Student: The target is an anti-sigma factor antagonist from an Aeromonadales bacterium.

Target sequence: MGISVNISGDKKTATIKVNGRFDFSLHNEFRKSYKDVDMTSGQYLVDLSGTDYLDSSALGMLLLLKEQADSQSCSVKLTGFTDEIKEILVIASFDKIFTLG

Starting binder: DDAWFFIEFITALGKNPDIFNRFMSKDFANQLKTFAKEVEDSDELIEPLKSVLKKPGLSDEIKKLLKELIEILEAKQ

Predicted structure:
Amino acid sequence: MGISVNISGDKKTATIKVNGRFDFSLHNEFRKSYKDVDMTSGQYLVDLSGTDYLDSSALGMLLLLKEQADSQSCSVKLTGFTDEIKEILVIASFDKIFTLG
Amino acid sequence: DDAWFFIEFITALGKNPDIFNRFMSKDFANQLKTFAKEVEDSDELIEPLKSVLKKPGLSDEIKKLLKELIEILEAKQ
Repeated sequence: MGISVNISGDKKTATIKVNGRFDFSLHNEFRKSYKDVDMTSGQYLVDLSGTDYLDSSALGMLLLLKEQADSQSCSVKLTGFTDEIKEILVIASFDKIFTLG
Repeated sequence: DDAWFFIEFITALGKNPDIFNRFMSKDFANQLKTFAKEVEDSDELIEPLKSVLKKPGLSDEIKKLLKELIEILEAKQ
């Protein structure tokens, strides 16, 4: 369980897939998934299809990803989430910060 | 670099107190306390945590957690 990352061949999309509980135990793997990504005017795609748990730590980590993406002129899209996780994201106003797909 | 991440992380949550307050869990609190006990260069974390503690809108439960984290870090000095 953990995080996998895939950079597209054109280096315009970085897909970060979260597997298992998305909580603070994943902080090292999550930071490593994007820390060294050299991308400009692209997209981070966070695939949440492998998780059914998300708390304040996950929300905070997503905000840190958004800060890096903004510095790179990149967008962030969250996808694959359950209806329960979507409700959490909307309550946190993440639909106003991220693209929810 | 664990210290740098932690500072950025806790600062982001302090800027978003509704998120911090609403989605706090016992597991999350315990994970932060464990991190505080194990982190190197712990003296760098104390002032940022004190700054977050001053942020408006934090619940009493979050303020207690932040104070506990500061106490753990101060004991390591």

Tutor: Every structure and every effect on binding here comes from computation, not experiment.

Student: Binder A3 and W4 have no steady contacts, while F23 hydrogen-bonds to target S56 and packs against S56, L59, I88 and I91. Does A3R/W4A/F23I weaken or strengthen predicted binding?

Tutor: It strengthens it, making this the best design so far. I23 keeps S56 and L59, A4 grazes target R31, and binder F9 and A12 gain target L64. Smaller side chains may let the helices settle better, though no edit is isolated.

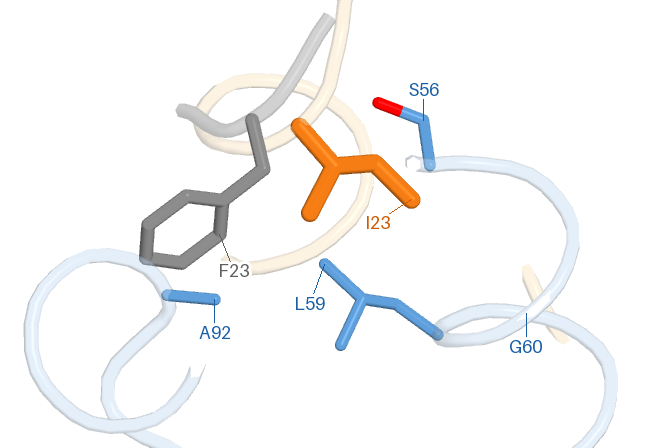
F23I near target S56 and L59, with the old binder overlaid on the new pose, the old side chain gray, the new orange and target residues blue. Throughout, dashed lines are the polar contacts of just the one model drawn; some don't hold up in repeat predictions, and the text doesn't count them.

Student: Binder E8 salt-bridges target R31, and F9 contacts target F24, S57, G60, M61 and L64. Does E8Y/F9H favour binding?

Tutor: The prediction strongly disfavours it. No reliable pose emerges, perhaps because a charge pair disappears while polar histidine enters a greasy patch.

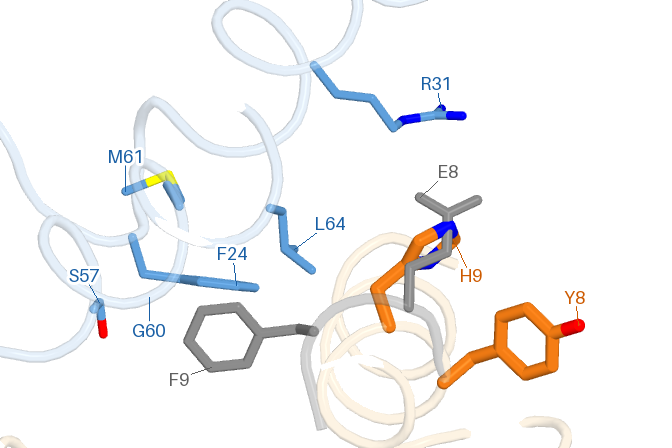
E8Y/F9H near target F24, R31, M61 and L64.

Student: Binder F5 rests on target F24, H27, R31, M61 and L64, and K15 brushes target E67. Would F5R/K15F lose grip?

Tutor: Yes, its modelled grip loosens greatly, leaving the pose uncertain. Arginine probably suits neither the hydrophobic patch nor the positive target R31 nearby.

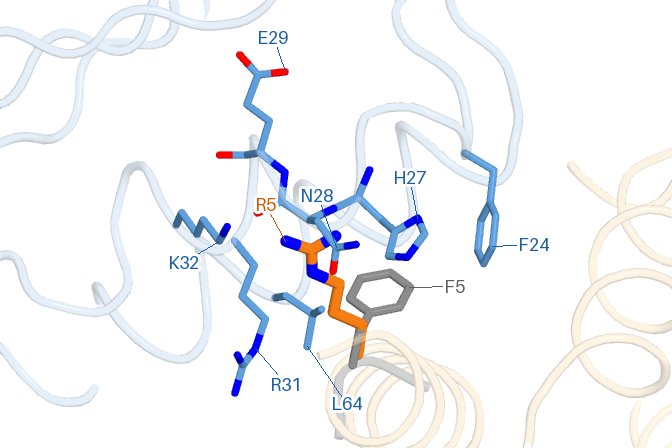
F5R, overlaid on the earlier pose, near target F24, H27, R31 and L64.

Student: F5V/I19V changes that same phenylalanine and binder I19, which touches target L63, F94 and I97. Is the binder improved?

Tutor: It appears not; predicted binding worsens. V5 loses target F24, M61 and L64, and V19 loses I97. Valine may be too short at position 5.

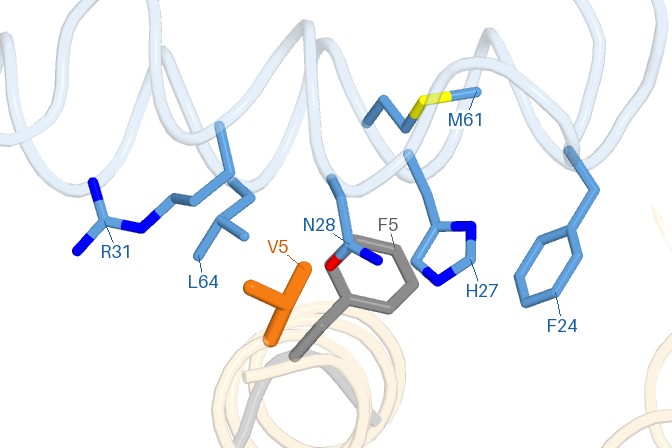
F5V near target F24, H27, R31 and L64.

Student: Binder A12 touches target L64, and I23 contacts target S56 and L59. What does A12Y/I23L do to affinity?

Tutor: It sharply reduces predicted affinity. Y12 reaches target L63, L64 and E67, but L23 loses S56 and its hydrogen bond. Tyrosine's bulk or leucine's different branching could unsettle the fit.

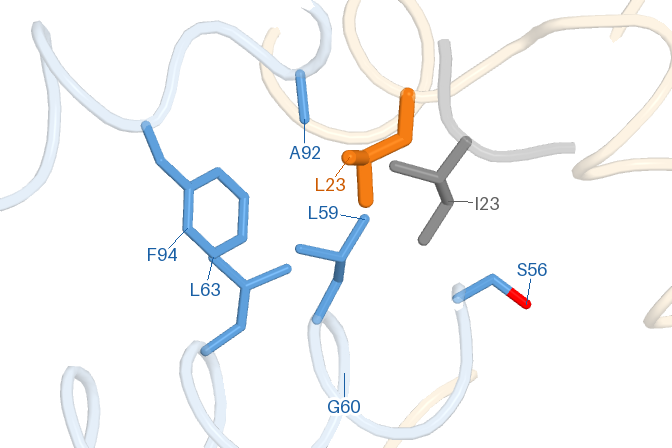
I23L near target S56, L59 and L63.

Student: Binder I19 lies against target L63, F94 and I97, while T34 has no steady partner. Does I19P/T34E reduce affinity?

Tutor: No, predicted affinity increases, and this becomes the best design so far. P19 keeps only target L63, but binder F20 and I23 now join it there. Proline may reshape the second helix helpfully, although E34 could contribute without touching the target.

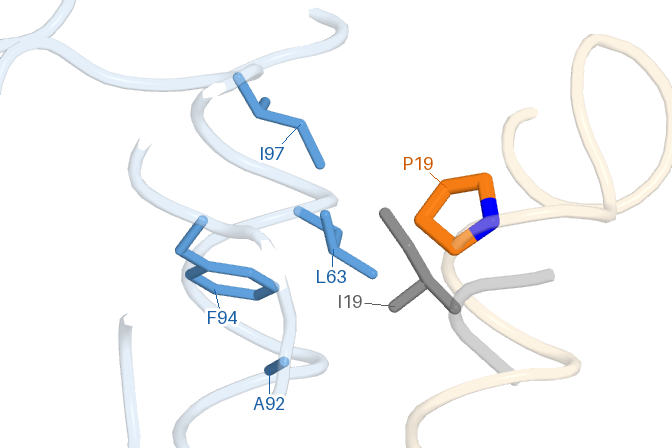
I19P near target L63, F94 and I97.

Student: Binder A4 grazes target R31, I23 touches target L59, L63 and F94, and S25 hydrogen-bonds to target S56. Does A4L/I23F/S25D weaken or strengthen binding?

Tutor: It weakens it in the model. L4 packs against R31, D25 keeps the hydrogen bond, and F23 adds S56 and G60. However, binder L32 loses target F24, so the extra bulk may shift the binder.

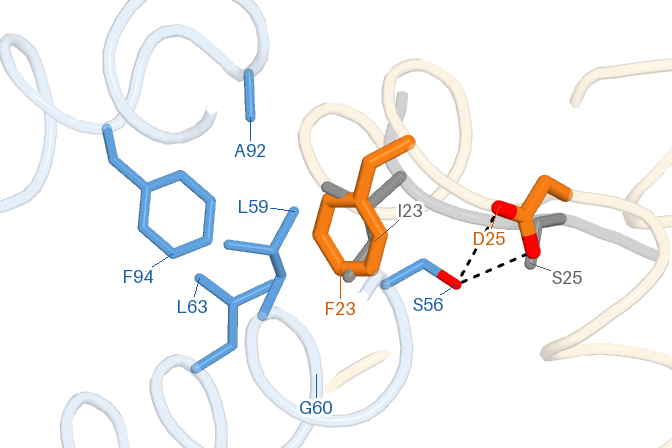
I23F/S25D near target S56, L59, G60 and L63.

Student: Binder L32 and F35 both cover target F24, and F35 also meets H27. Does L32Q/F35A favour binding?

Tutor: It is heavily disfavoured in the prediction. Q32 only skims target F24 and S57, A35 loses H27, and binder F28 loses target F24 and G60. The exposed ring of F24 probably needs larger nonpolar partners.

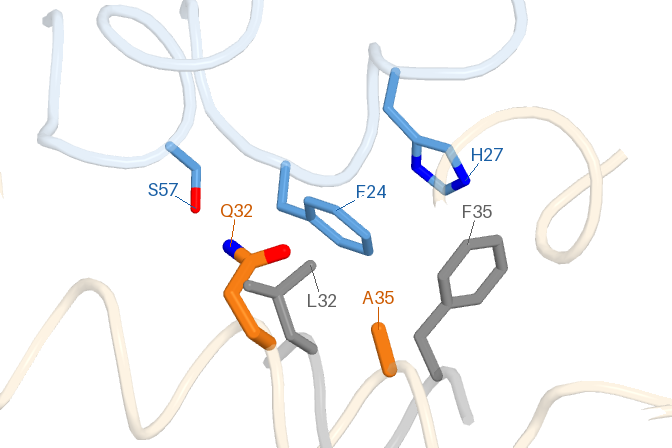
L32Q/F35A near target F24, H27 and S57.

Student: Binder F9 now just grazes target L64, F28 contacts target F24, S56, S57 and G60, and Q31 touches target F24. Would F9K/F28H/Q31R lose grip?

Tutor: Yes, the predicted grip is far looser, with no dependable pose. Burying charged or polar groups against this largely nonpolar surface is probably costly.

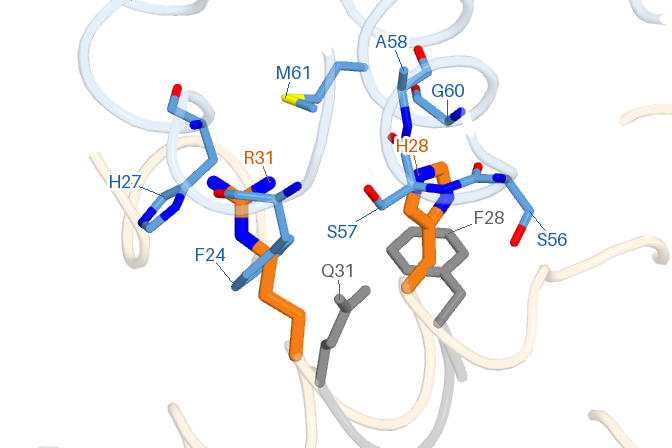
F28H/Q31R, overlaid on the earlier pose, near target F24, S56, S57 and G60.

Student: Binder K15 salt-bridges target E67, and S25 hydrogen-bonds to target S56. Is the binder improved by K15R/S25D?

Tutor: It appears so in the model, and this is now the best design so far. Both interactions persist. Arginine's broad charged group may pair better with glutamate, or aspartate may accept serine's hydrogen bond better, but the contacts don't settle it.

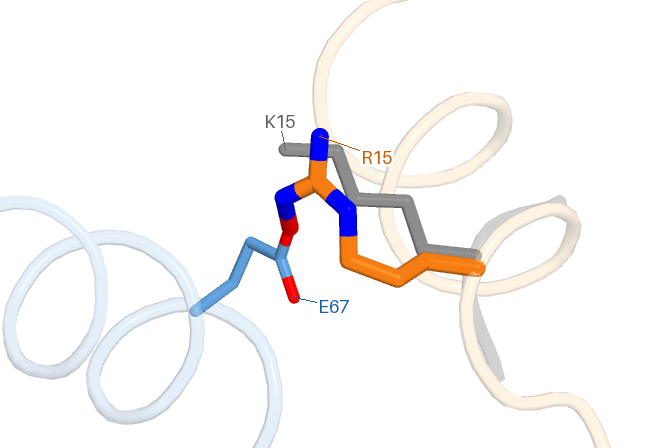
K15R near target E67.

Student: Binder F9 skims target L64, while L13 and K76 lack steady contacts. What does F9M/L13M/K76N do to affinity?

Tutor: It leaves predicted affinity about level, so the edits aren't kept. M9 reaches target G60, M61 and L64, but binder E8 and A12 lose packing against target R31 and E67, perhaps offsetting that.

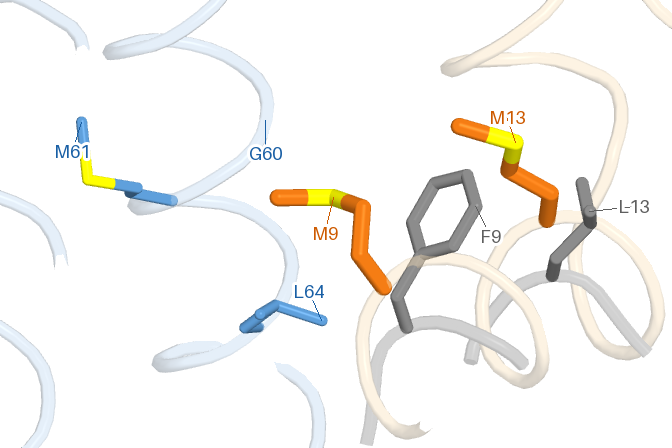
F9M/L13M near target G60, M61 and L64.

Student: Binder P19 touches target L63 and I97, I23 touches target L59 and L63, and E34 has no steady partner. Does P19I/I23F/E34Q reduce affinity?

Tutor: Yes, predicted affinity falls steeply. I19 keeps the same partners and F23 adds S56, G60 and F94, while binder F28 loses target G60. The ring may crowd its neighbour; both designs restoring it fare worse, though neither isolates it.

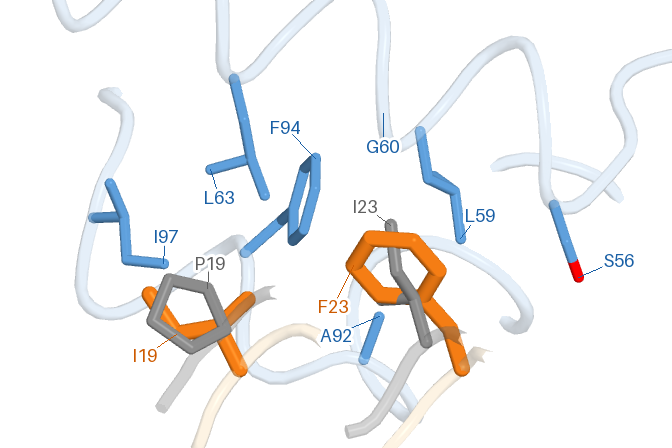
P19I/I23F near target S56, L59, G60, L63 and I97.

Student: Binder E8 salt-bridges target R31, R22 contacts target A92 and S93, and F35 covers target F24 and H27. Does E8Q/R22Q/F35L weaken or strengthen binding?

Tutor: Neither; predicted binding is roughly steady, and the edits are dropped. Q8 hydrogen-bonds to target R31, Y34 and the L64 backbone, Q22 to S93 and the I91 backbone, and L35 keeps both partners. Hydrogen bonds may compensate for the lost salt bridge.

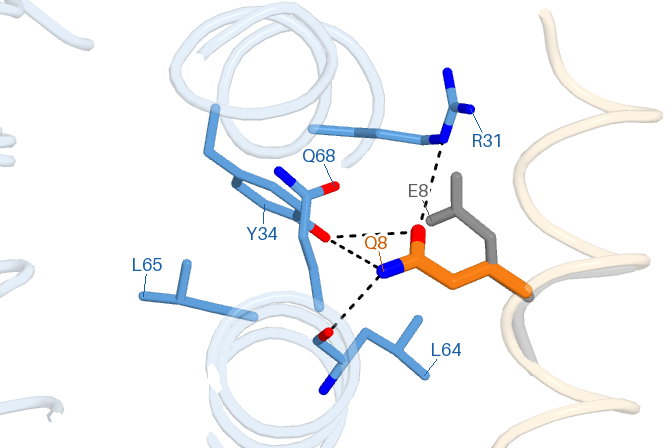
E8Q near target R31, Y34 and L64.

Student: Binder F9 brushes target L64, and I62 has no steady target contact. Does F9M/I62V favour binding?

Tutor: The model disfavours it. M9 contacts target G60 and L64, while binder F28 loses G60. The contacts offer no clear cause, and V62 might affect the binder's own packing.

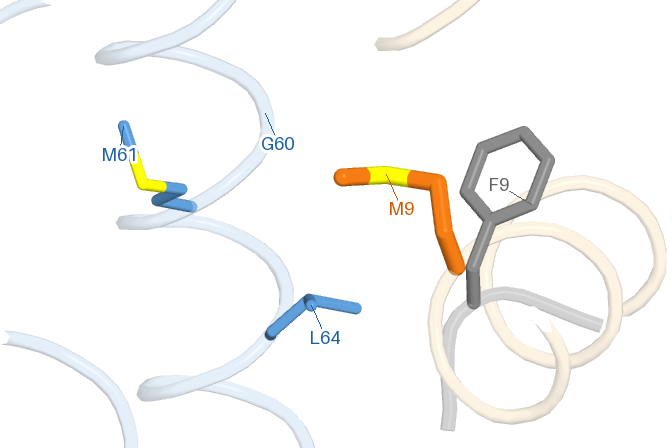
F9M near target G60, M61 and L64.

Student: Binder A4 grazes target R31, F20 rests on target L63, and Q31 on target F24. Would A4L/F20L/Q31W lose grip?

Tutor: Yes, the computed grip loosens drastically, and no trustworthy pose remains. Leucine may underfill the space beside L63, or tryptophan may crowd F24.

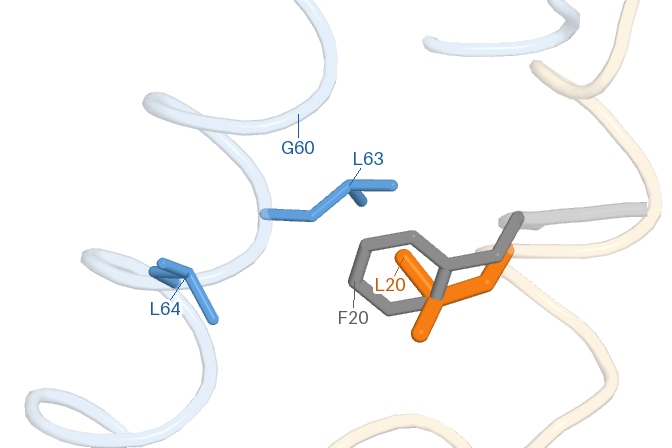
F20L near target G60, L63 and L64.

Student: Binder F35 covers target F24 and H27, and K76 has no steady contact. Is the binder improved by F35L/K76N?

Tutor: It appears not; predicted binding hardly changes, so neither edit stays. L35 again holds both partners, suggesting that nonpolar bulk matters here more than an aromatic ring.

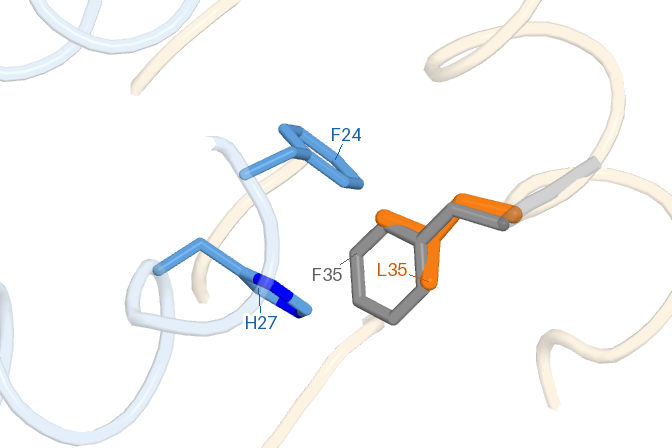
F35L near target F24 and H27.

Student: And what does F9M/K76N, at those same binder positions 9 and 76, do to affinity?

Tutor: It lowers predicted affinity, although M9 touches target G60 and L64 where F9 only grazed L64. The contacts don't explain this, but no design with methionine here improves on phenylalanine.

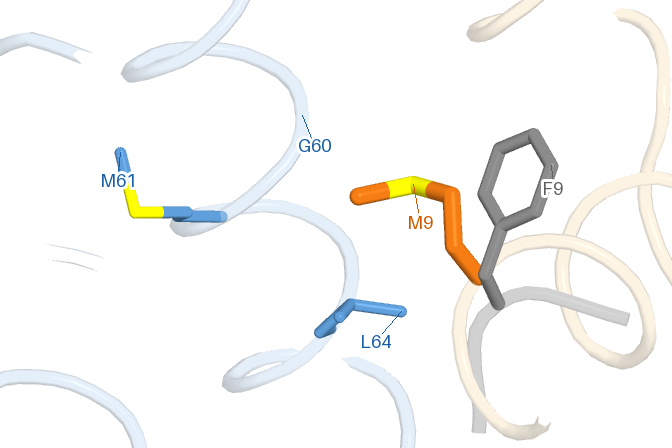
F9M near target G60, M61 and L64.

Student: Which design is best overall?

Tutor: The one carrying A3R/W4A/K15R/I19P/F23I/S25D/T34E. Its interface is confidently modelled, and its predicted binding is far better than the starting binder's.

Final binder: DDRAFFIEFITALGRNPDPFNRIMDKDFANQLKEFAKEVEDSDELIEPLKSVLKKPGLSDEIKKLLKELIEILEAKQ

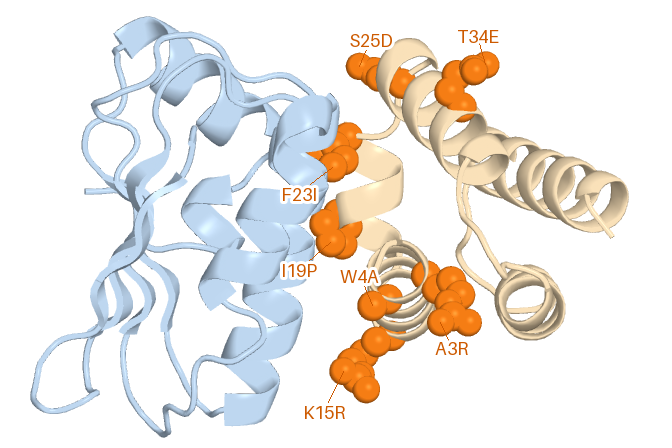
The final complex, with the target pale blue, the binder pale orange and side chains differing from the start as orange spheres.

Student: So what does this target want from a binder?

Tutor: The predictions favour nonpolar cover for two patches. Around target F24 and H27, that means binder F5, L32 and F35, assisted by Q31, with leucine apparently sufficient at 35. Around target L59 and L63, it means compact P19 and I23 alongside aromatic F20. Binder F28 lies against target S56, S57 and G60, and phenylalanine remains preferred at binder position 9.

At the edges, they favour complementary polar groups: binder E8 with target R31, R15 with target E67, D25 with target S56, and R22 with the target A92 backbone. Glutamine seems tolerated at 8 and 22.

They argue against charged or polar replacements at binder positions 5, 9, 28 and 32, small residues at 5 and 35, and large rings at 12, 23 and 31. These edits all come in combinations, so individual blame is inferred, and extra contacts alone do not ensure better predicted binding.